Engineer: The target is a four helix bundle protein from the Microgenomates group.

Target sequence: MERSSSAVIDAIAEAYSSYYFNDKIKILYSGRREAGETQSHIRKLEGKGYINNEKANEVILEYEGLIRGINAFINDLKKQRESKKDKGV

Starting nanobody, numbered sequentially along the chain: QVQLAETGGGLVQPGGARTLSCAASESITSFLLMGWYRQAPGKPRELVAEIDSGGDTFYGDSLKGRFTISRDNAANTVNLQMNNLAPEDTALYYCNAQRYVGGLFQPYWGQGTQVTVSS

Modelled complex:
């Protein structure tokens, strides 16, 4: 299994360094989708016997936590964006 | 190095209540997400509850309604109030925190505190 978490980490880093709220949010949505695709791949590998149930469950739990962290980041960015929009003048 | 310290574990009777606290070596406002996980002997680790920096909460499916997570910024703790405890709640409870600093994912875990529900 390639370093599948690397793509998610890269998306988070790219979002952090981006200037515009909308660009940050777009990049994070992409990272979230990649994390979900990784979970699907892990279940497929488990079904084929390449990893056992215990290992698959641990990695799935890790990715679920990562997805919720990405969601929290997106929500925080949306709140900041709306606050500045409300104070736009 | 961020350190998380859980307190409040111990022996409790069925139907009882207990509050777990997680103290951080840095301000808890520096974390985007903090929460509690648990692992019972022979079972996979599972999410109990999480709270984000904005105060929004998320609970594990089987624990909804009996457990409440909160932040106490003055005490610098994240707390888990557990009510109507049953033997099935016996587990090692872990504090977890997540922070994204400089574009880096930084997860942190405590050592865990044991909660044992028995007569």
């Amino acid at each position: 299994m390639e370093r599948s978490s690397s793509a998610v980490i890269d998306a988070i880093a790219e979002a952090y360094s981006s200037y515009y709220f909308n660009d940050k949010i777009k990049i994070l949505y992409s990272g979230r989708r990649e994390a979900g695709e990784t979970q699907s791949h892990i279940r497929k590998l488990e079904g084929k016997g390449y990893i056992n149930n215990e290992k698959a469950n641990e990695v799935i739990l890790e990715y679920e936590g990562l997805i919720r962290g990405i969601n929290a980041f997106i929500n925080d960015l949306k709140k900041q964006r709306e606050s500045k929009k409300d104070k736009g003048v | 190095q961020v350190q998380l310290a859980e307190t409040g574990g111990g022996l409790v009777q069925p139907g009882g209540a207990r509050t777990l606290s997680c103290a951080a070596s840095e301000s808890i406002t520096s974390f985007l997400l903090m929460g509690w996980y648990r692992q019972a002997p022979g079972k996979p680790r599972e999410l109990v509850a999480e709270i984000d920096s904005g105060g929004d909460t998320f609970y594990g499916d089987s624990l909804k309604g009996r457990f409440t997570i909160s932040r106490d910024n003055a005490a610098n703790t994240v707390n888990l109030q557990m009510n109507n405890l049953a033997p099935e709640d016996t587990a090692l409870y872990y504090c977890n925190a997540q922070r994204y600093v400089g574009g880096l994912f930084q997860p942190y875990w405590g050592q865990g505190t044991q909660v044992t529900v028995s007569s």

Analyst: All structures and binding outcomes here are model predictions, not measurements.

Engineer: What does D52N in the binder's CDR2 do?

Analyst: It ranks lower, so the starting design remains the parent sequence. Asp52 only grazes target Ala72, yet with neutral asparagine no reliable binding pose emerges. That faint contact doesn't explain the drop.

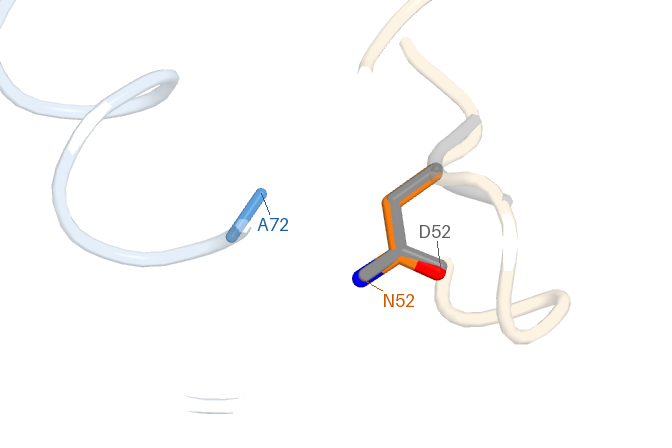
D52N near target Ala72, with the old side chain gray, the new one orange and target residues blue. Each close-up shows one of several predicted models, with close polar atoms joined by dashes; the text follows the consensus of the predictions, so the two can differ.

Engineer: And P107F, in CDR3?

Analyst: Predicted affinity increases greatly, and this becomes the parent sequence. Proline makes no lasting contact, whereas phenylalanine rests against target Leu66, plausibly burying hydrophobic surface. Binder Leu33 also reaches target Ala72, and binder Tyr100 gains hydrogen bonds to the backbone of target Ile12 and Tyr16.

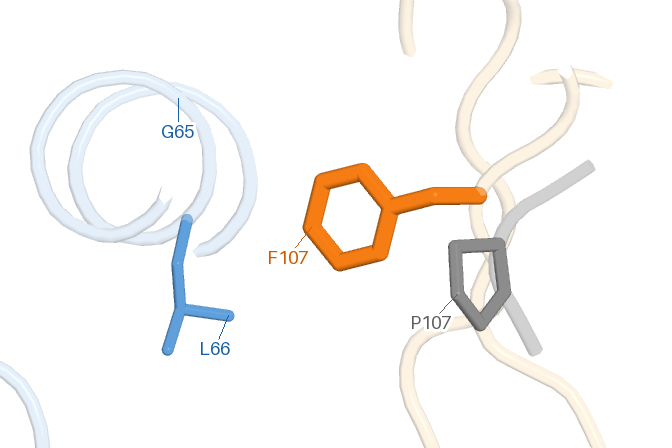
P107F with target Gly65 and Leu66.

Engineer: How about F107I at the same spot?

Analyst: It underperforms in silico, so Phe107 stays. Isoleucine loses target Leu66, and binder Phe105 comes off target Gly69 and Ile70. Hydrophobicity alone seems insufficient; the ring's reach and flat face probably matter.

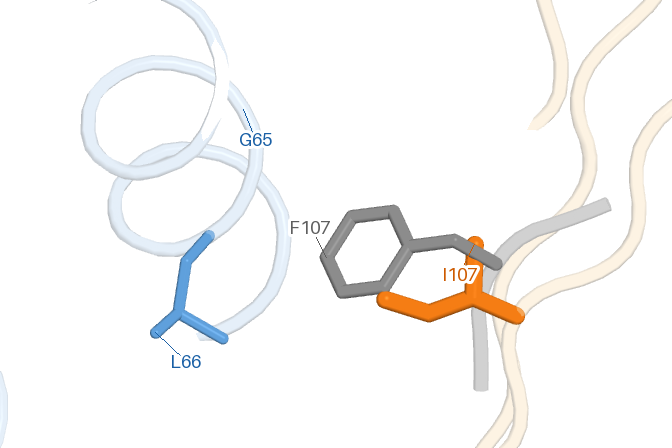
F107I with target Gly65 and Leu66.

Engineer: What follows from Q98T, also in CDR3?

Analyst: It is superior by the score and is kept. Glutamine hydrogen-bonds to the backbone of target Gly65, while threonine merely brushes Gly69. Elsewhere, binder Asp52 gains a salt bridge to target Lys79 and framework Pro44 meets target Asn57, though binder Tyr37 loses its hydrogen bond to target Arg68. The shorter side chain may let the binder settle differently.

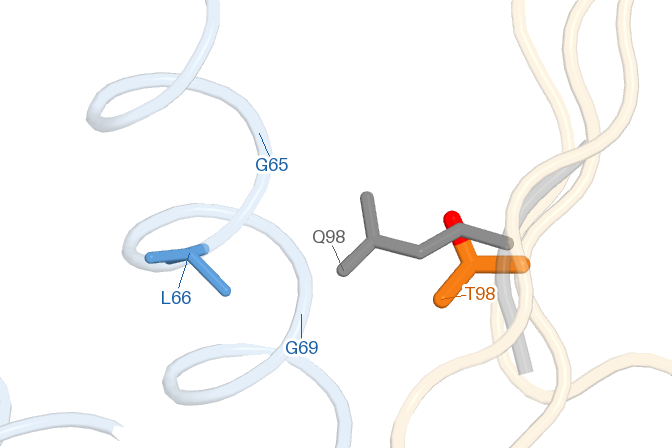
Q98T with target Gly65, Leu66 and Gly69.

Engineer: The next step combines T98Y, Y100D and F107I in CDR3.

Analyst: That ranks far lower and is dropped. No dependable pose remains. It crowds position 98, swaps the ring lying on target Ile12, Tyr16 and Phe73 for a charge, and removes the ring on Gly65 and Leu66. F107I already hurts alone, but the others' shares are unknown.

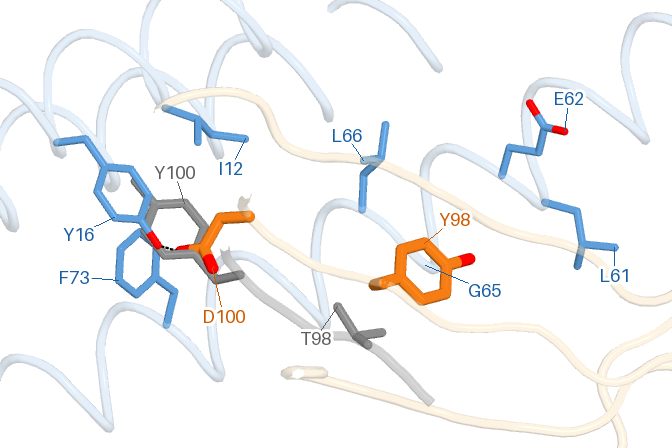
Y100D and T98Y with target residues including Ile12, Tyr16, Gly65 and Phe73.

Engineer: What about G54K in CDR2, with Y100L and G102Y in CDR3?

Analyst: The trio outperforms the parent sequence in silico and replaces it. Where glycine hardly reaches target Lys79, lysine lies against it and forms a salt bridge with target Asp76, although binder Asp52 loses its own bridge. Leu100 gives up tyrosine's backbone hydrogen bonds and target Ile12 but still covers Tyr16 and Phe73. Position 102 only skims Tyr16 either way. No single substitution can be credited.

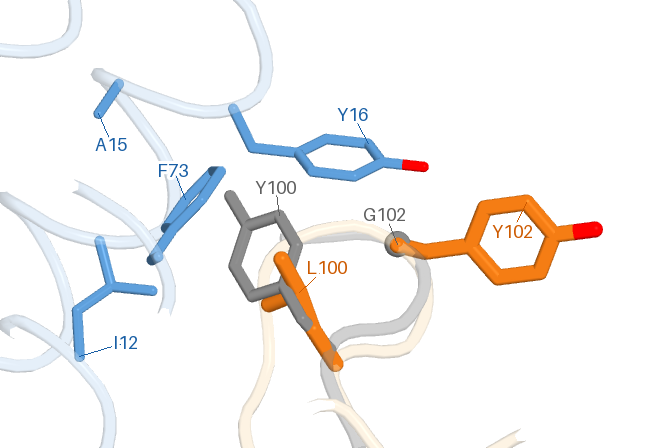
Y100L and G102Y with target Ile12, Ala15, Tyr16 and Phe73.

Engineer: Then E50D and K54L in CDR2, plus L104F in CDR3?

Analyst: Predicted affinity increases, and all three carry forward. The shorter Asp50 retains the salt bridge to target Arg68. Leu54 trades the bridge to target Asp76 for packing along Asn75 and Lys79, and Phe104 lies on target Ile9, which leucine scarcely meets. Added nonpolar contact could explain the gain, but the effects aren't separated.

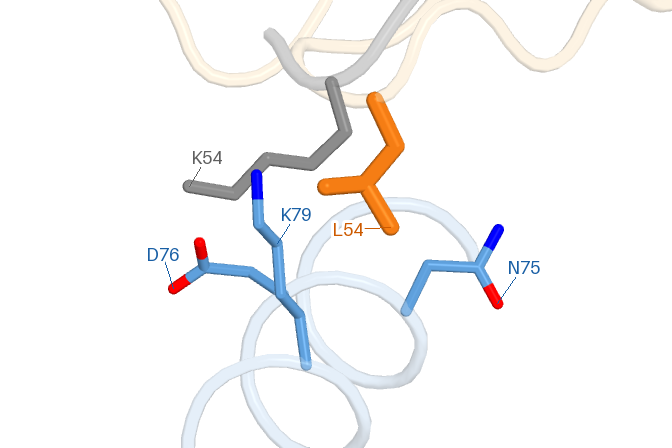
K54L with target Asn75, Asp76 and Lys79.

Engineer: F105Y adds just a hydroxyl in CDR3. What happens?

Analyst: It is far inferior by the score, and Phe105 stays. Phenylalanine nestles among target Ile12, Gly69, Ile70 and Phe73. Tyrosine hydrogen-bonds to the Gly65 backbone and touches Leu66, but leaves Ile70 and Phe73. Binder Gly103 also loses its backbone hydrogen bond with target Ala13. The hydroxyl apparently displaces the ring from a nonpolar pocket and disturbs the loop.

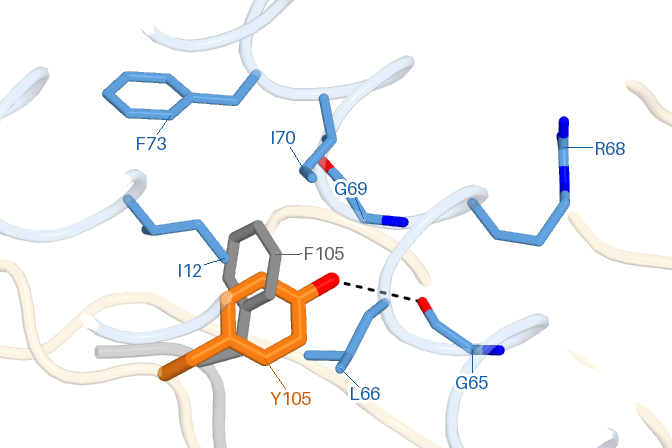
F105Y with target residues including Ile12, Gly65, Ile70 and Phe73.

Engineer: Does S53A in CDR2 matter?

Analyst: The ranking is essentially unchanged, and serine stays. It only grazes target Asp76, and alanine has no persistent contact, so this hydroxyl seems to contribute little.

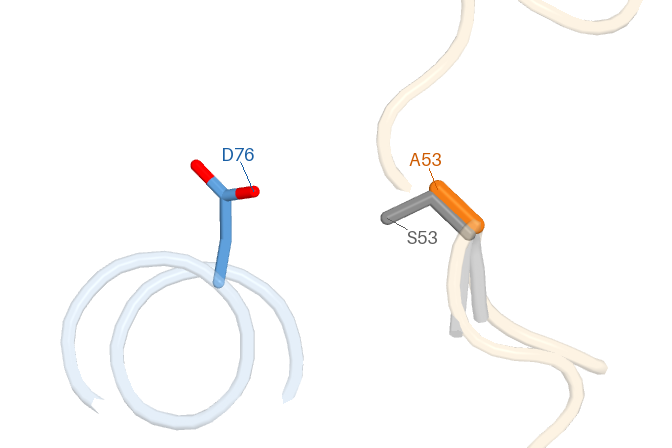
S53A near target Asp76.

Engineer: What of L32Y, D52R and L100T, one in each CDR?

Analyst: Predicted affinity decreases sharply, and the set is discarded. The binder adopts another pose. Leu32 sits on target Ala72, Phe73 and Asp76, whereas tyrosine just skims Leu66, Gly69 and Ile70. Arg52 lies on target Gly69 and Ala72 without aspartate's hydrogen bond to Asn75, and Thr100 meets target Ile9 instead of Tyr16 and Phe73. Extra bulk, reversed charge or lost hydrophobic cover could each contribute.

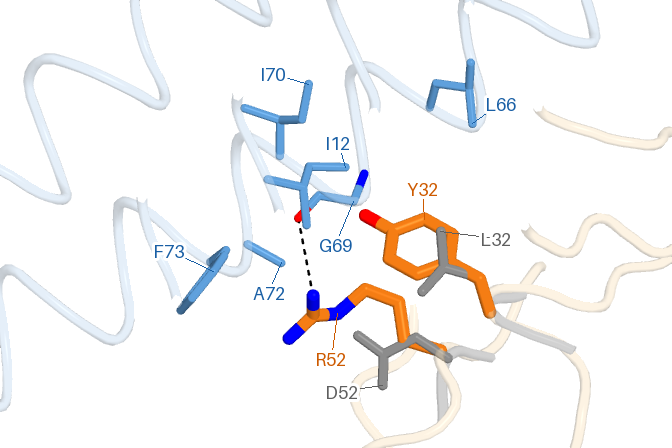
L32Y and D52R with target residues including Gly69, Ala72 and Phe73, the old binder laid onto the new pose.

Engineer: And D50M in CDR2, with L100I and G103R in CDR3?

Analyst: This ranks much lower, leaving the parent sequence in place. Methionine cannot form the salt bridge to target Arg68. Ile100 shifts from target Tyr16 and Phe73 to Ile9, and Arg103 hydrogen-bonds to target Ser6, replacing glycine's backbone bond with Ala13. The loop seems to slide along the helix, though which substitution drives this is unclear.

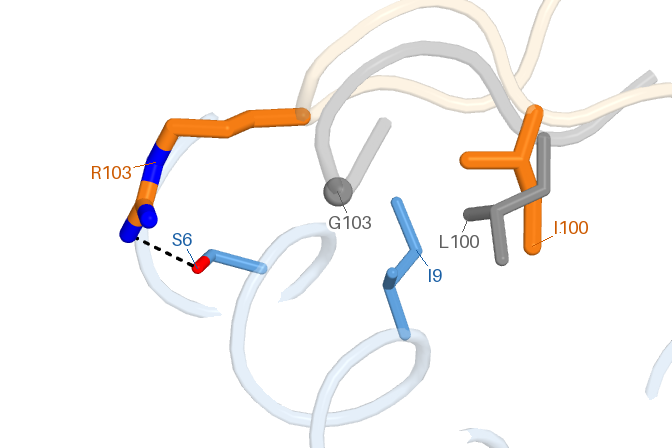
G103R and L100I with target Ser6 and Ile9, the old binder laid onto the new pose.

Engineer: How do G103Y, F105S and F107D fare together in CDR3?

Analyst: They underperform badly in silico and are not kept. The model finds no convincing pose. Two rings that cover nonpolar target surface become small polar groups, and a bulky residue replaces the glycine that approaches target Ala13. Any of these could be costly.

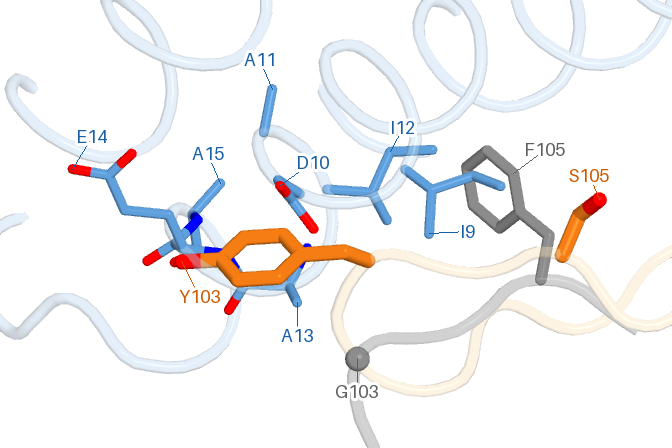
F105S and G103Y with target Ile9 through Ala15, the variant laid onto the earlier design's pose.

Engineer: What about L32F in CDR1, with the reversions D50E and Y102G?

Analyst: The combination is greatly inferior by the score and is set aside. Phe32 keeps target Phe73 and Asp76 but loses Ala72. Glu50 still pairs with target Arg68, and position 102 remains marginal. Framework Tyr37, Pro44 and Leu47 lose target Leu61, Asn57 and Glu64, respectively. Longer side chains at 32 or 50 might lever the binder away, but neither is isolated.

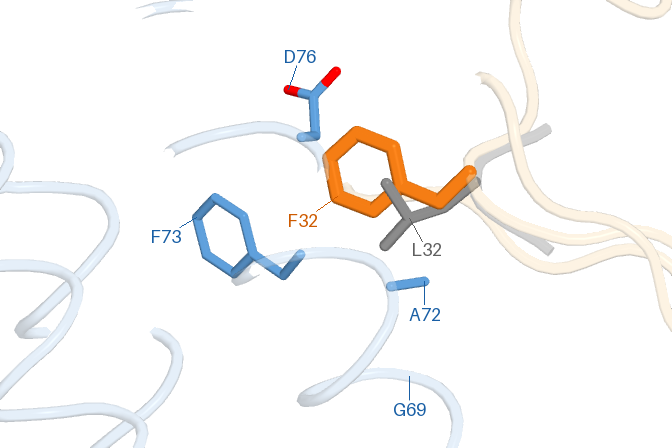
L32F with target Gly69, Ala72, Phe73 and Asp76.

Engineer: What does F58Y do in CDR2?

Analyst: Predicted affinity holds about level, and Phe58 remains. Either ring lies against target Arg68, so a hydroxyl appears tolerated here, unlike at 105.

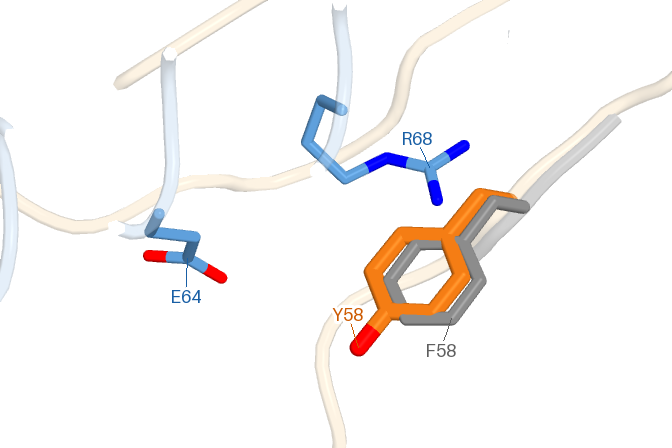
F58Y with target Glu64 and Arg68.

Engineer: And Y102S in CDR3?

Analyst: It ranks about the same, so tyrosine stays. Both residues only brush target Tyr16, suggesting that this ring adds little.

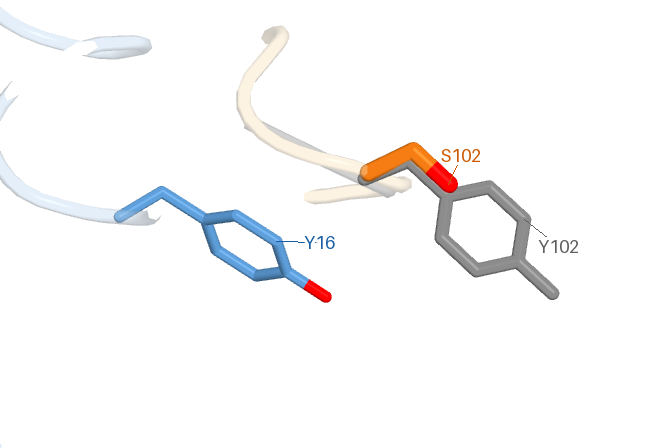
Y102S near target Tyr16.

Engineer: How about L54V in CDR2?

Analyst: The two are comparable in silico, and leucine is retained. Valine also packs along target Asn75 and Lys79, so a smaller aliphatic group seems sufficient.

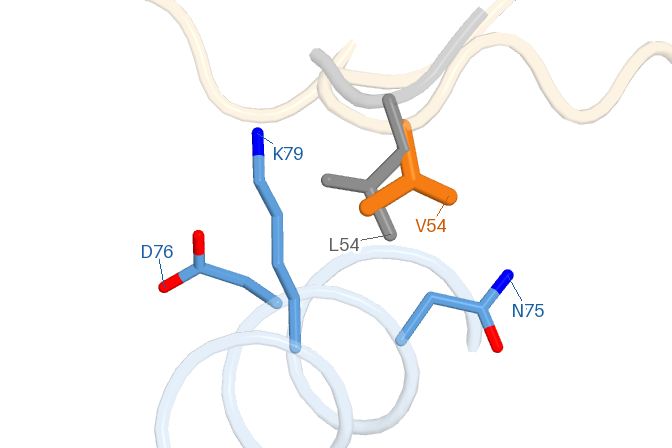
L54V with target Asn75, Asp76 and Lys79.

Engineer: Which design is best overall?

Analyst: The one carrying E50D, G54L, Q98T, Y100L, G102Y, L104F and P107F relative to the start. It ranks far higher than the starting design, with a confidently predicted interface.

Its sequence: QVQLAETGGGLVQPGGARTLSCAASESITSFLLMGWYRQAPGKPRELVADIDSLGDTFYGDSLKGRFTISRDNAANTVNLQMNNLAPEDTALYYCNATRLVYGFFQFYWGQGTQVTVSS

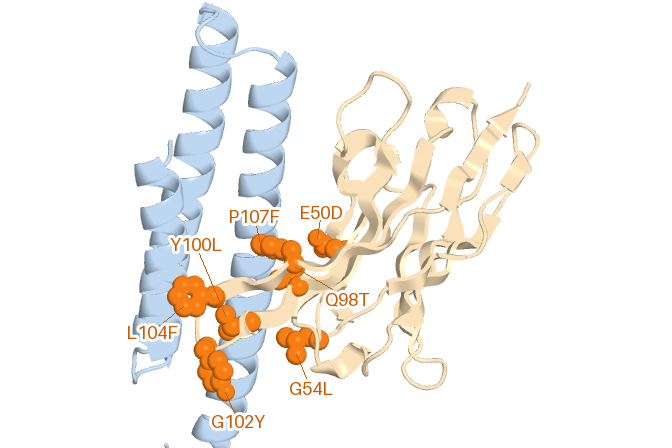
The whole final complex, target pale blue and binder pale orange, with side chains that differ from the start as orange spheres.

Engineer: So what does this target want from a binder?

Analyst: The predictions favor a hydrophobic CDR3 on the helical face. The clearest evidence is for Phe107 over target Gly65 and Leu66, and Phe105 among target Ile12, Gly69, Ile70 and Phe73. Threonine is preferred to glutamine at 98. With support only from combined substitutions, they favor Leu100 on target Tyr16 and Phe73, Phe104 on Ile9, Gly103 beside Ala13, and Leu32 on Ala72, Phe73 and Asp76.

In CDR2, they favor an acid at 50 and an aromatic ring at 58 against target Arg68, aspartate at 52 near Asn75, and leucine or valine at 54. Framework Tyr37, Pro44, Arg45 and Leu47 extend the modelled interface, while positions 53 and 102 look permissive.

They argue against tyrosine at 105, isoleucine or proline at 107 and asparagine at 52. Less certainly, they also disfavor bulky residues at 32 or 103 and polar replacements for the hydrophobic side chains at 100, 105 and 107.